Scientist: The target is a SWIM-type domain-containing protein from Gammaproteobacteria, possibly just one domain of it. The site is mostly helical, with some loop residues, and mixes charged and hydrophobic side chains.

The target sequence is: MDNDAFRSTYRAVNERFCPYEKSILTNSCGCALARKFCIAEREGVQCSDEAAQTTCLHLLDLLRQQARFALKSTDTQSALPHAKAMRVQVGGLRGIRAALAPEQPVPSHVDDIRATILAAIEAFGSLEQLPFQLVMQQIAAYQGRKRIRRGGK

The starting binder, a nanobody numbered sequentially along its chain, is: QVQLQESGGGLVQAGGSLRLSCATSTHLDDLWVMAWFRQAPGKEREFVAVLIWNYDKTDYANSVKNRFTISRDNAKNTVYLQMNSLKPEDTAVYYCAAEDLPILDYKPKYFDNWGQGTQVTVSS

Backbone model:
């Protein structure tokens, strides 16, 4: 195999990467547009739609901005773990689901990111108009997979 | 929150080489992106180089392309900027930046985690 041909193929696949790749690969969420792949024994997730990818990146940017302010301004900031990525991604999706259906339990696994985002846009008008105070509550409350050694503690 | 510490800055003559290091407080595999920025006096912070996790994708500002190389050493949790063929216009404070989330673009506003900077001075 030509090394340049390999690099071109890898870059083409990765140019439309799924922004939620880590969360999907750890089985914290899923997406109807996700296309899992494997190159050299490493798994990745590609998005099948360029506009959907851009929308996910925009959502993550909005959530990051809001998390920056909310975490600094709350009295619970000392309780937050350092693993910010999963907190913003999965906690953000859980927060959106909580906002869409406030009388239902918040799901631990968000099974379709794309459907969740589209429902949020329909319900609130735009991603900028999400009820970020409610969403930030779920980001702040998010607890990822804990690395607890039962024998050592 | 990722803590970043730059080192390796200094004074070098034009045409010389210098390697900057950015040590991180977390495993590099927990990051999505590492980037180098620089700021000359009276100017805005500008993009220099970026490394995207998982793909070893790199990109460079046109002004440094083919002279600078970004790389990483996972065992040391360190990212490097190898700077060759240095010019006086490369004189600046160099900052490393990182995010654990995918970002829209390689602009300073998309990075929340920054080092304190290291001075590079290129004499003619």
């Amino acid at each position: 195999m030509d090394n340049d041909a390999f690099r071109s193929t890898y870059r083409a696949v990765n140019e439309r990467f799924c922004p939620y790749e880590k969360s999907i690969l750890t089985n914290s969420c899923g997406c109807a547009l996700a296309r899992k792949f494997c190159i050299a024994e490493r798994e990745g997730v590609q998005c099948s739609d360029e506009a959907a990818q851009t929308t996910c990146l925009h959502l993550l940017d909005l959530l990051r901005q809001q998390a920056r302010f909310a975490l600094k301004s709350t009295d619970t900031q000392s309780a937050l773990p350092h693993a910010k990525a999963m907190r913003v991604q999965v906690g953000g999706l859980r927060g959106i689901r909580a906002a869409l259906a406030p009388e239902q339990p918040v799901p631990s696994h968000v099974d379709d990111i794309r459907a969740t985002i589209l429902a949020a846009i329909e319900a609130f008008g735009s991603l900028e108009q999400l009820p970020f105070q409610l969403v930030m509550q779920q980001i702040a409350a998010y607890q990822g997979r804990k690395r607890i050694r039962r024998g050592g503690k | 929150q990722v803590q970043l510490q730059e080192s390796g800055g200094g004074l070098v003559q034009a045409g010389g080489s210098l390697r900057l290091s950015c040590a991180t407080s977390t495993h590099l595999d927990d990051l999505w992106v590492m980037a180098w920025f620089r700021q000359a006096p009276g100017k805005e912070r500008e993009f220099v180089a970026v490394l995207i996790w998982n793909y070893d994708k790199t990109d460079y500002a046109n002004s440094v392309k083919n002279r600078f190389t970004i790389s990483r050493d996972n065992a040391k949790n360190t990212v490097y900027l190898q700077m060759n063929s240095l010019k006086p216009e490369d004189t600046a404070v160099y900052y490393c930046a990182a995010e654990d989330l995918p970002i829209l673009d390689y602009k300073p506003k998309y990075f929340d985690n920054w080092g304190q900077g290291t001075q590079v001075t290129v004499s003619s």

Colleague: All the structures and binding effects we discuss are computed, not measured. Each mutant is compared with the baseline, the best design so far.

Scientist: What does L101V do in CDR3?

Colleague: Its predicted effect is strongly negative. Leu101 rests against the target's Arg64, Ala85, Val88 and Gln89. Shorter, beta-branched valine may not fill that space, though the mutant has no reliable pose to inspect.

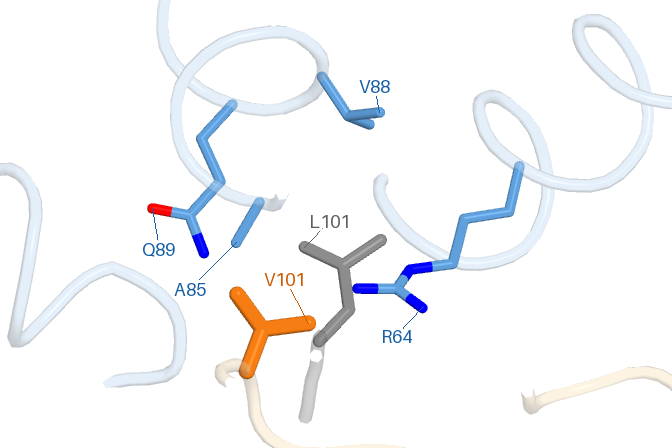
L101V is shown with the old side chain gray, the new one orange, and target residues Arg64, Ala85, Val88 and Gln89 blue. Throughout, dashed lines are the polar contacts of just the one model drawn; the text goes by what most predictions agree on, which may be fewer bonds.

Scientist: And P102F/L104I, in the same loop?

Colleague: The prediction is strongly negative. Pro102 lies against target Phe17 and Pro19, and Leu104 against target Leu57, His58 and Asp61. The mutant's placement is uncertain, and neither swap can be blamed alone.

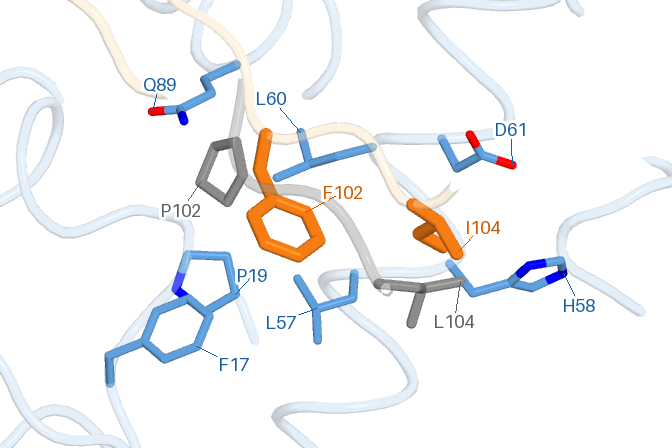
P102F/L104I is shown near target Phe17, Pro19, Leu57, His58 and Asp61.

Scientist: What about D112E in CDR3?

Colleague: It has a large negative predicted effect. Asp112 forms salt bridges with target Arg68 and Lys84 and leans on Arg64. Glutamate keeps the charge but gives no dependable pose, suggesting that length matters here.

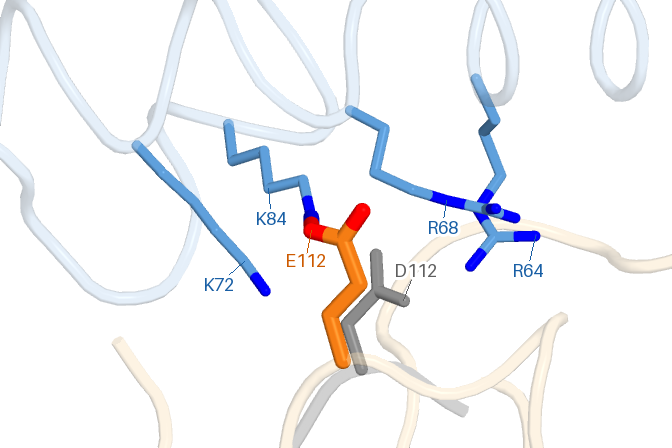
D112E is shown with target Arg64, Arg68 and Lys84.

Scientist: How does Y55R fare in CDR2?

Colleague: The predicted effect is sharply negative. Tyr55 sits against the target's Tyr10 and Phe17. A flexible cation may suit these aromatic neighbors poorly, but the mutant's contacts are unresolved.

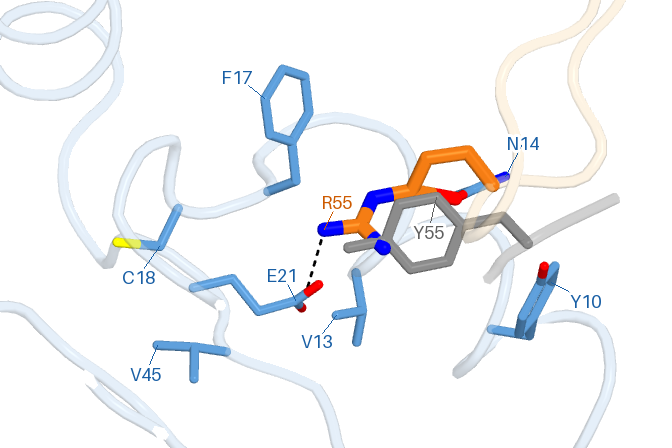
Y55R is shown near target Tyr10, Asn14 and Phe17.

Scientist: And Y55G?

Colleague: That is predicted to be negative. Glycine has no side chain to offer those target rings, which probably costs packing. No clear pose emerges.

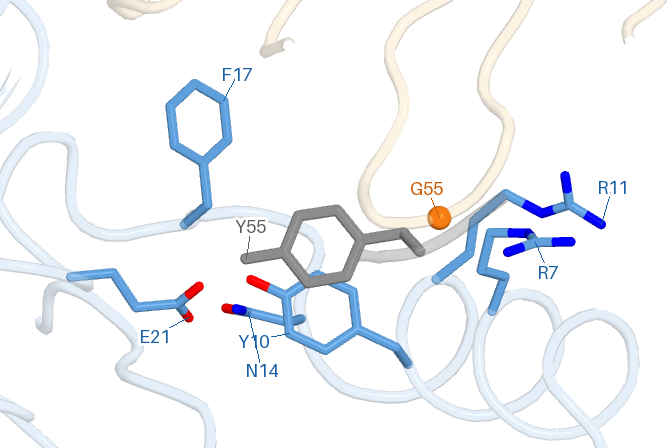
Y55G is shown with target Tyr10, Arg11 and Phe17.

Scientist: What happens with P102E?

Colleague: The computed effect is strongly negative, with no trustworthy pose. A charge replaces proline beside the target's nonpolar Phe17 and Pro19, and the loop may also miss proline's backbone constraint.

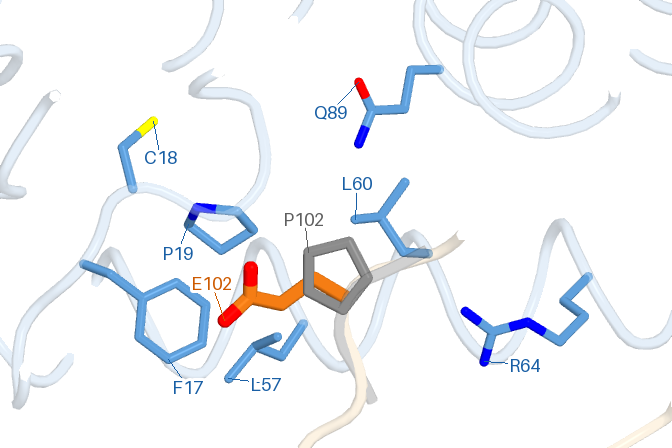
P102E is laid onto the baseline pose near target Phe17 and Pro19.

Scientist: What about D100E in CDR3?

Colleague: The predicted effect is positive, and this becomes the baseline. Asp100 contacts target Lys84 and Ala85, hydrogen bonding to the Ala85 backbone. Glu100 instead lies against target Pro81 and Lys84 and bonds to the His82 backbone. Its extra methylene may let the carboxylate reach a backbone partner more comfortably.

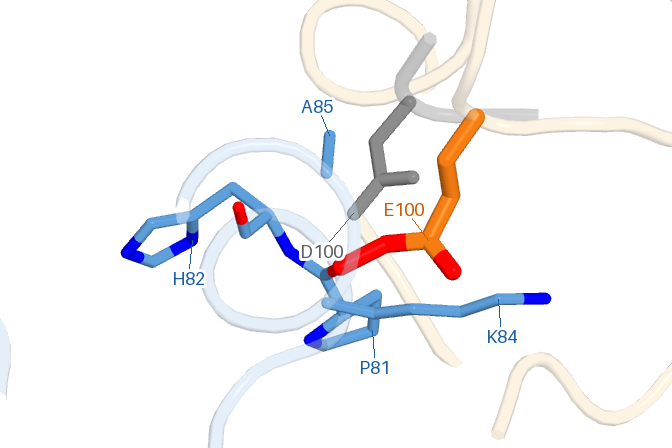
D100E is shown with target Pro81, His82, Lys84 and Ala85.

Scientist: And Y110T, also in CDR3?

Colleague: It comes out strongly negative in the prediction. Tyr110 rests on target Asp61, whereas threonine only grazes Asp61, Arg64 and Arg68, and the binder shifts. The ring may help seat this baseline.

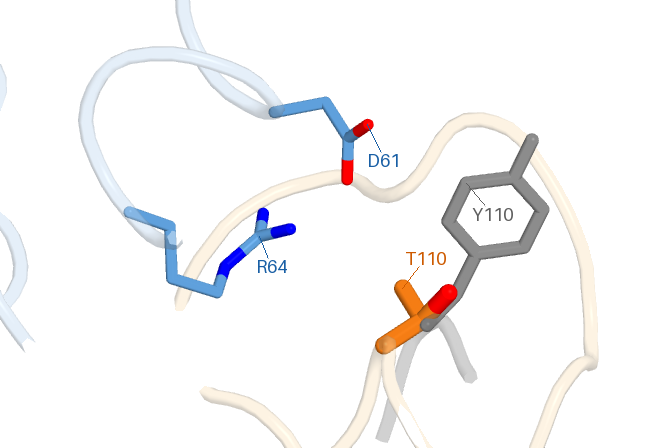
Y110T is shown beside target Asp61 and Arg64.

Scientist: What if it comes with a CDR2 swap, as W53L/Y110T?

Colleague: Together they have a positive predicted effect, and both join the baseline. Trp53 lies against target Arg7, which Leu53 hardly reaches, while Thr110 only brushes target Arg64 and Arg68. Since Y110T alone is negative, W53L makes the difference in this pairing, though its effect alone is unknown. These lighter contacts don't explain the gain.

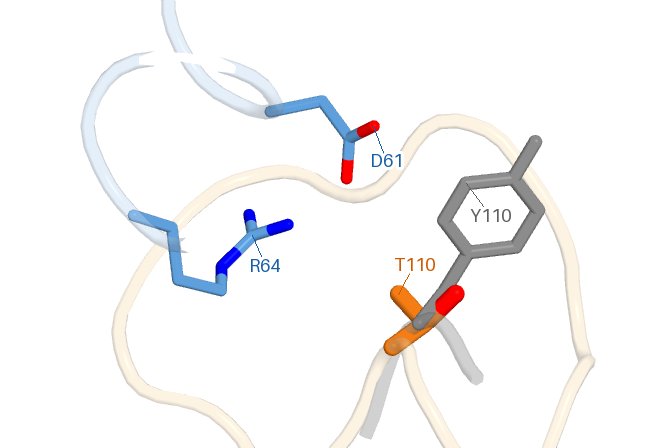
The Y110T swap of W53L/Y110T is shown with target Asp61 and Arg64.

Scientist: How does I103V do in CDR3?

Colleague: The prediction is positive, so Val103 is carried forward. Ile103 skims target Leu57 and Arg64, and valine skims only Leu57. The smaller side chain might help the loop settle, but the contacts give no clear reason.

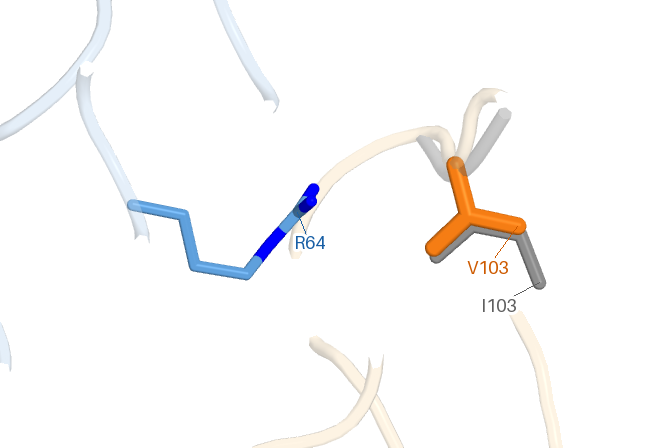
I103V is shown near target Arg64.

Scientist: What does D29I do in CDR1?

Colleague: Its predicted effect is strongly negative. Asp29 forms a salt bridge with target Arg7, while isoleucine finds no lasting contact. The bridge between binder Glu99 and target Lys84 also disappears, so lost charge pairing is the likely cost.

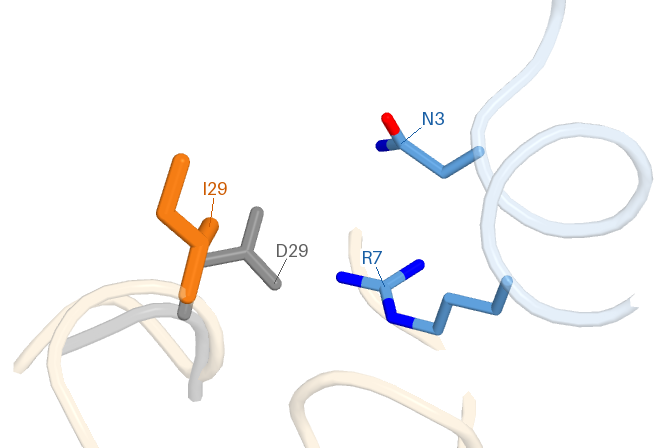
D29I is shown with target Asn3 and Arg7.

Scientist: And Y55L?

Colleague: The modelled effect is negative. In this baseline, Tyr55 contacts target Tyr10 and Arg11, and its backbone hydrogen bonds to Arg11. Leucine contacts Tyr10 and Phe17 instead, and binder Asp56 loses its salt bridge to target Arg7. Hydrophobic packing alone apparently cannot replace that arrangement.

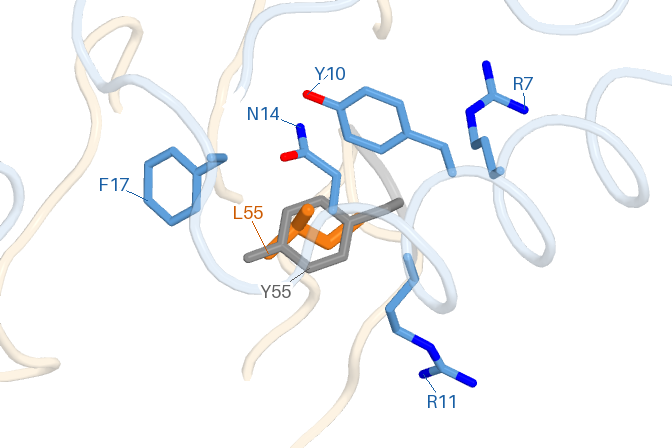
Y55L is shown among target Arg7, Tyr10, Arg11 and Phe17.

Scientist: What about L53S?

Colleague: A negative effect is predicted. Leucine and serine both make only glancing contact with target Arg7, so the contacts leave this unexplained.

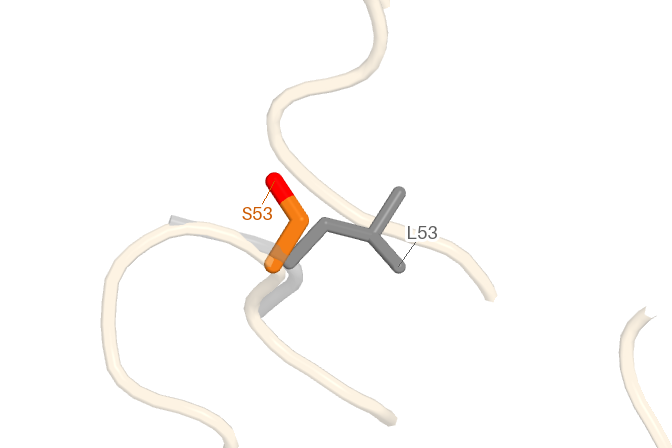
L53S is shown with no target residue close enough to draw.

Scientist: How does Y55W/P102W fare?

Colleague: The predicted effect is heavily negative. Tyr55 engages target Tyr10 and Arg11, and Pro102 now rests on target Pro19. The tryptophans may crowd these spots, but the mutant cannot be placed reliably, and their effects cannot be separated.

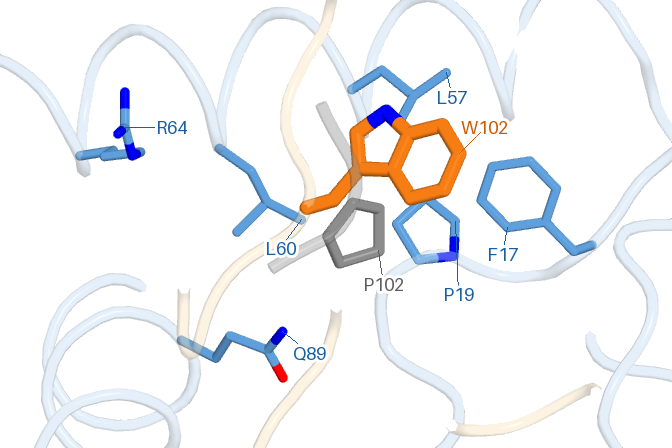
The P102W swap of Y55W/P102W is shown near target Phe17, Pro19 and Leu57.

Scientist: And E99R in CDR3?

Colleague: That prediction is strongly negative. Glu99 leans on target Arg64 and pairs with Lys84. Arginine pairs with target Asp61 instead, bringing its positive charge against Arg64. The pose moves: binder Tyr55 and Leu104 gain contact with target Phe17, and the binder's Lys109 backbone bonds to Arg64. However, Tyr55 loses target Arg11, and binder Asp56 loses its bridge to target Arg7. Repulsion and lost pairings seem to outweigh the new contacts.

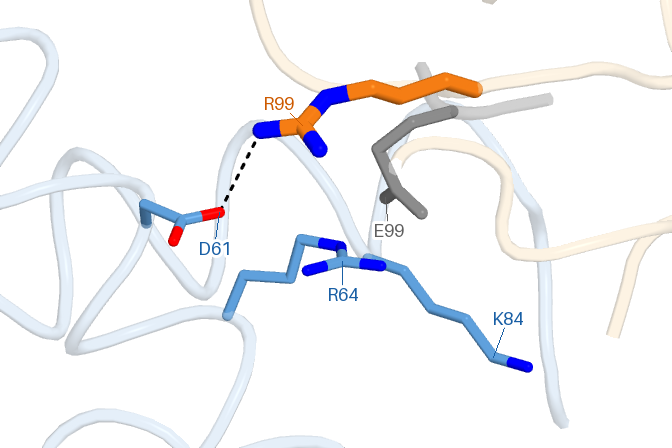
E99R is shown with target Asp61, Arg64 and Lys84.

Scientist: What does L101D do?

Colleague: It has a large negative predicted effect and no convincing pose. Leu101 still nestles among target Arg64, Ala85, Val88 and Gln89. Aspartate probably gives up hydrophobic packing and partly buries a charge, even with an arginine nearby.

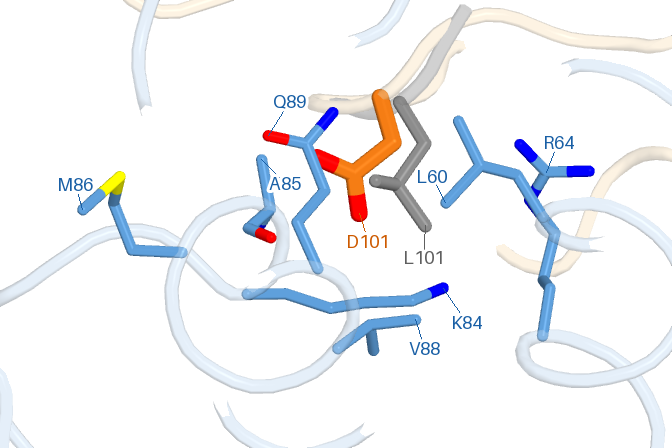
L101D is laid onto the baseline pose near target Arg64, Ala85, Val88 and Gln89.

Scientist: What about D29N/L101V?

Colleague: The computed effect is strongly negative. Asparagine removes the charge that pairs with target Arg7, and valine shortens the side chain facing target Ala85 and Val88. The pose is uncertain. L101V alone is strongly negative in the starting design, so this says little about D29N itself.

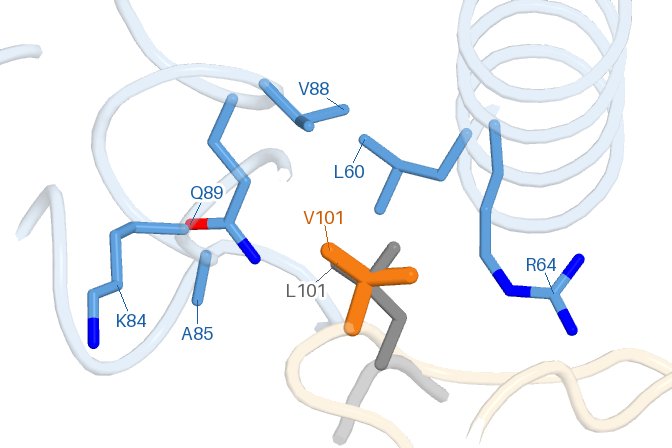
The L101V swap of D29N/L101V is shown with target Arg64, Ala85, Val88 and Gln89.

Scientist: And P102Y?

Colleague: Its predicted effect is strongly negative, without a settled pose. Tyrosine replaces the compact ring resting on target Pro19. Both aromatic and acidic replacements fare poorly, suggesting that proline's shape or its hold on the backbone matters.

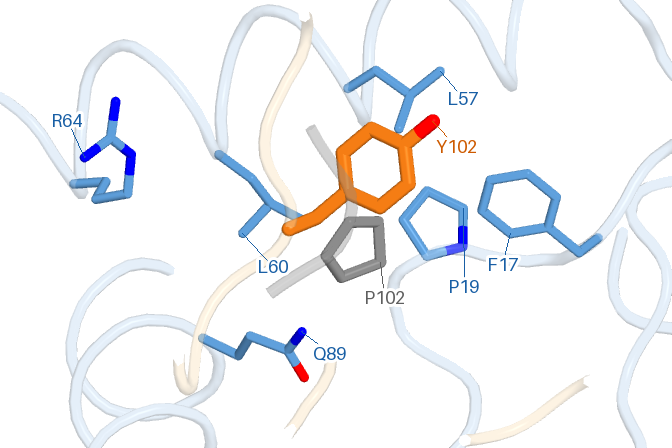
P102Y is shown near target Phe17, Pro19 and Leu57.

Scientist: Which design is best overall?

Colleague: It is W53L/D100E/I103V/Y110T, whose predicted effect relative to the start is strongly positive and whose interface is modelled with confidence.

Its sequence is: QVQLQESGGGLVQAGGSLRLSCATSTHLDDLWVMAWFRQAPGKEREFVAVLILNYDKTDYANSVKNRFTISRDNAKNTVYLQMNSLKPEDTAVYYCAAEELPVLDYKPKTFDNWGQGTQVTVSS

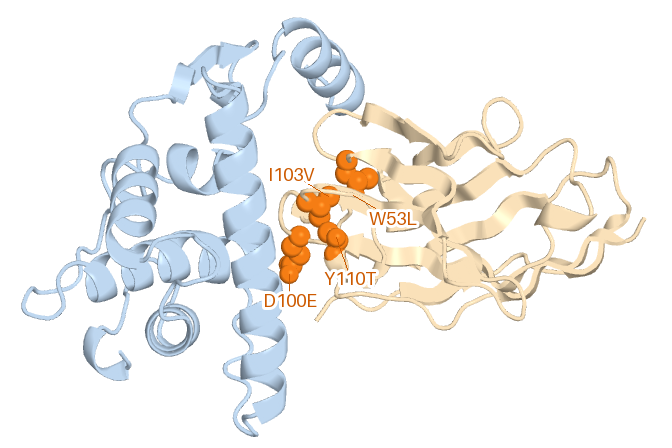
The final complex shows the target in pale blue and the binder in pale orange, with the W53L/D100E/I103V/Y110T side chains as orange spheres.

Scientist: So what does this target want from a binder?

Colleague: The predictions favor a closely fitted CDR3, with Leu101 against target Arg64, Ala85, Val88 and Gln89, and Pro102 against target Pro19. Around these, they favor acids facing the target's basic residues: binder Asp112 with Arg68 and Lys84, binder Glu99 with Lys84, and binder Asp29 and Asp56 with Arg7. Glutamate is preferred to aspartate at binder position 100, where it bonds to the target's Lys84 backbone in the final model. In CDR2, they favor Tyr55 against target Tyr10 and Arg11.

At the binder's lightly contacting positions, they favor Val103 and the combination of Leu53 with Thr110. They disfavor Thr110 while Trp53 remains, serine at 53, shortening Leu101, replacing Pro102 or Tyr55, lengthening Asp112, and trading Asp29 for isoleucine or Glu99 for arginine.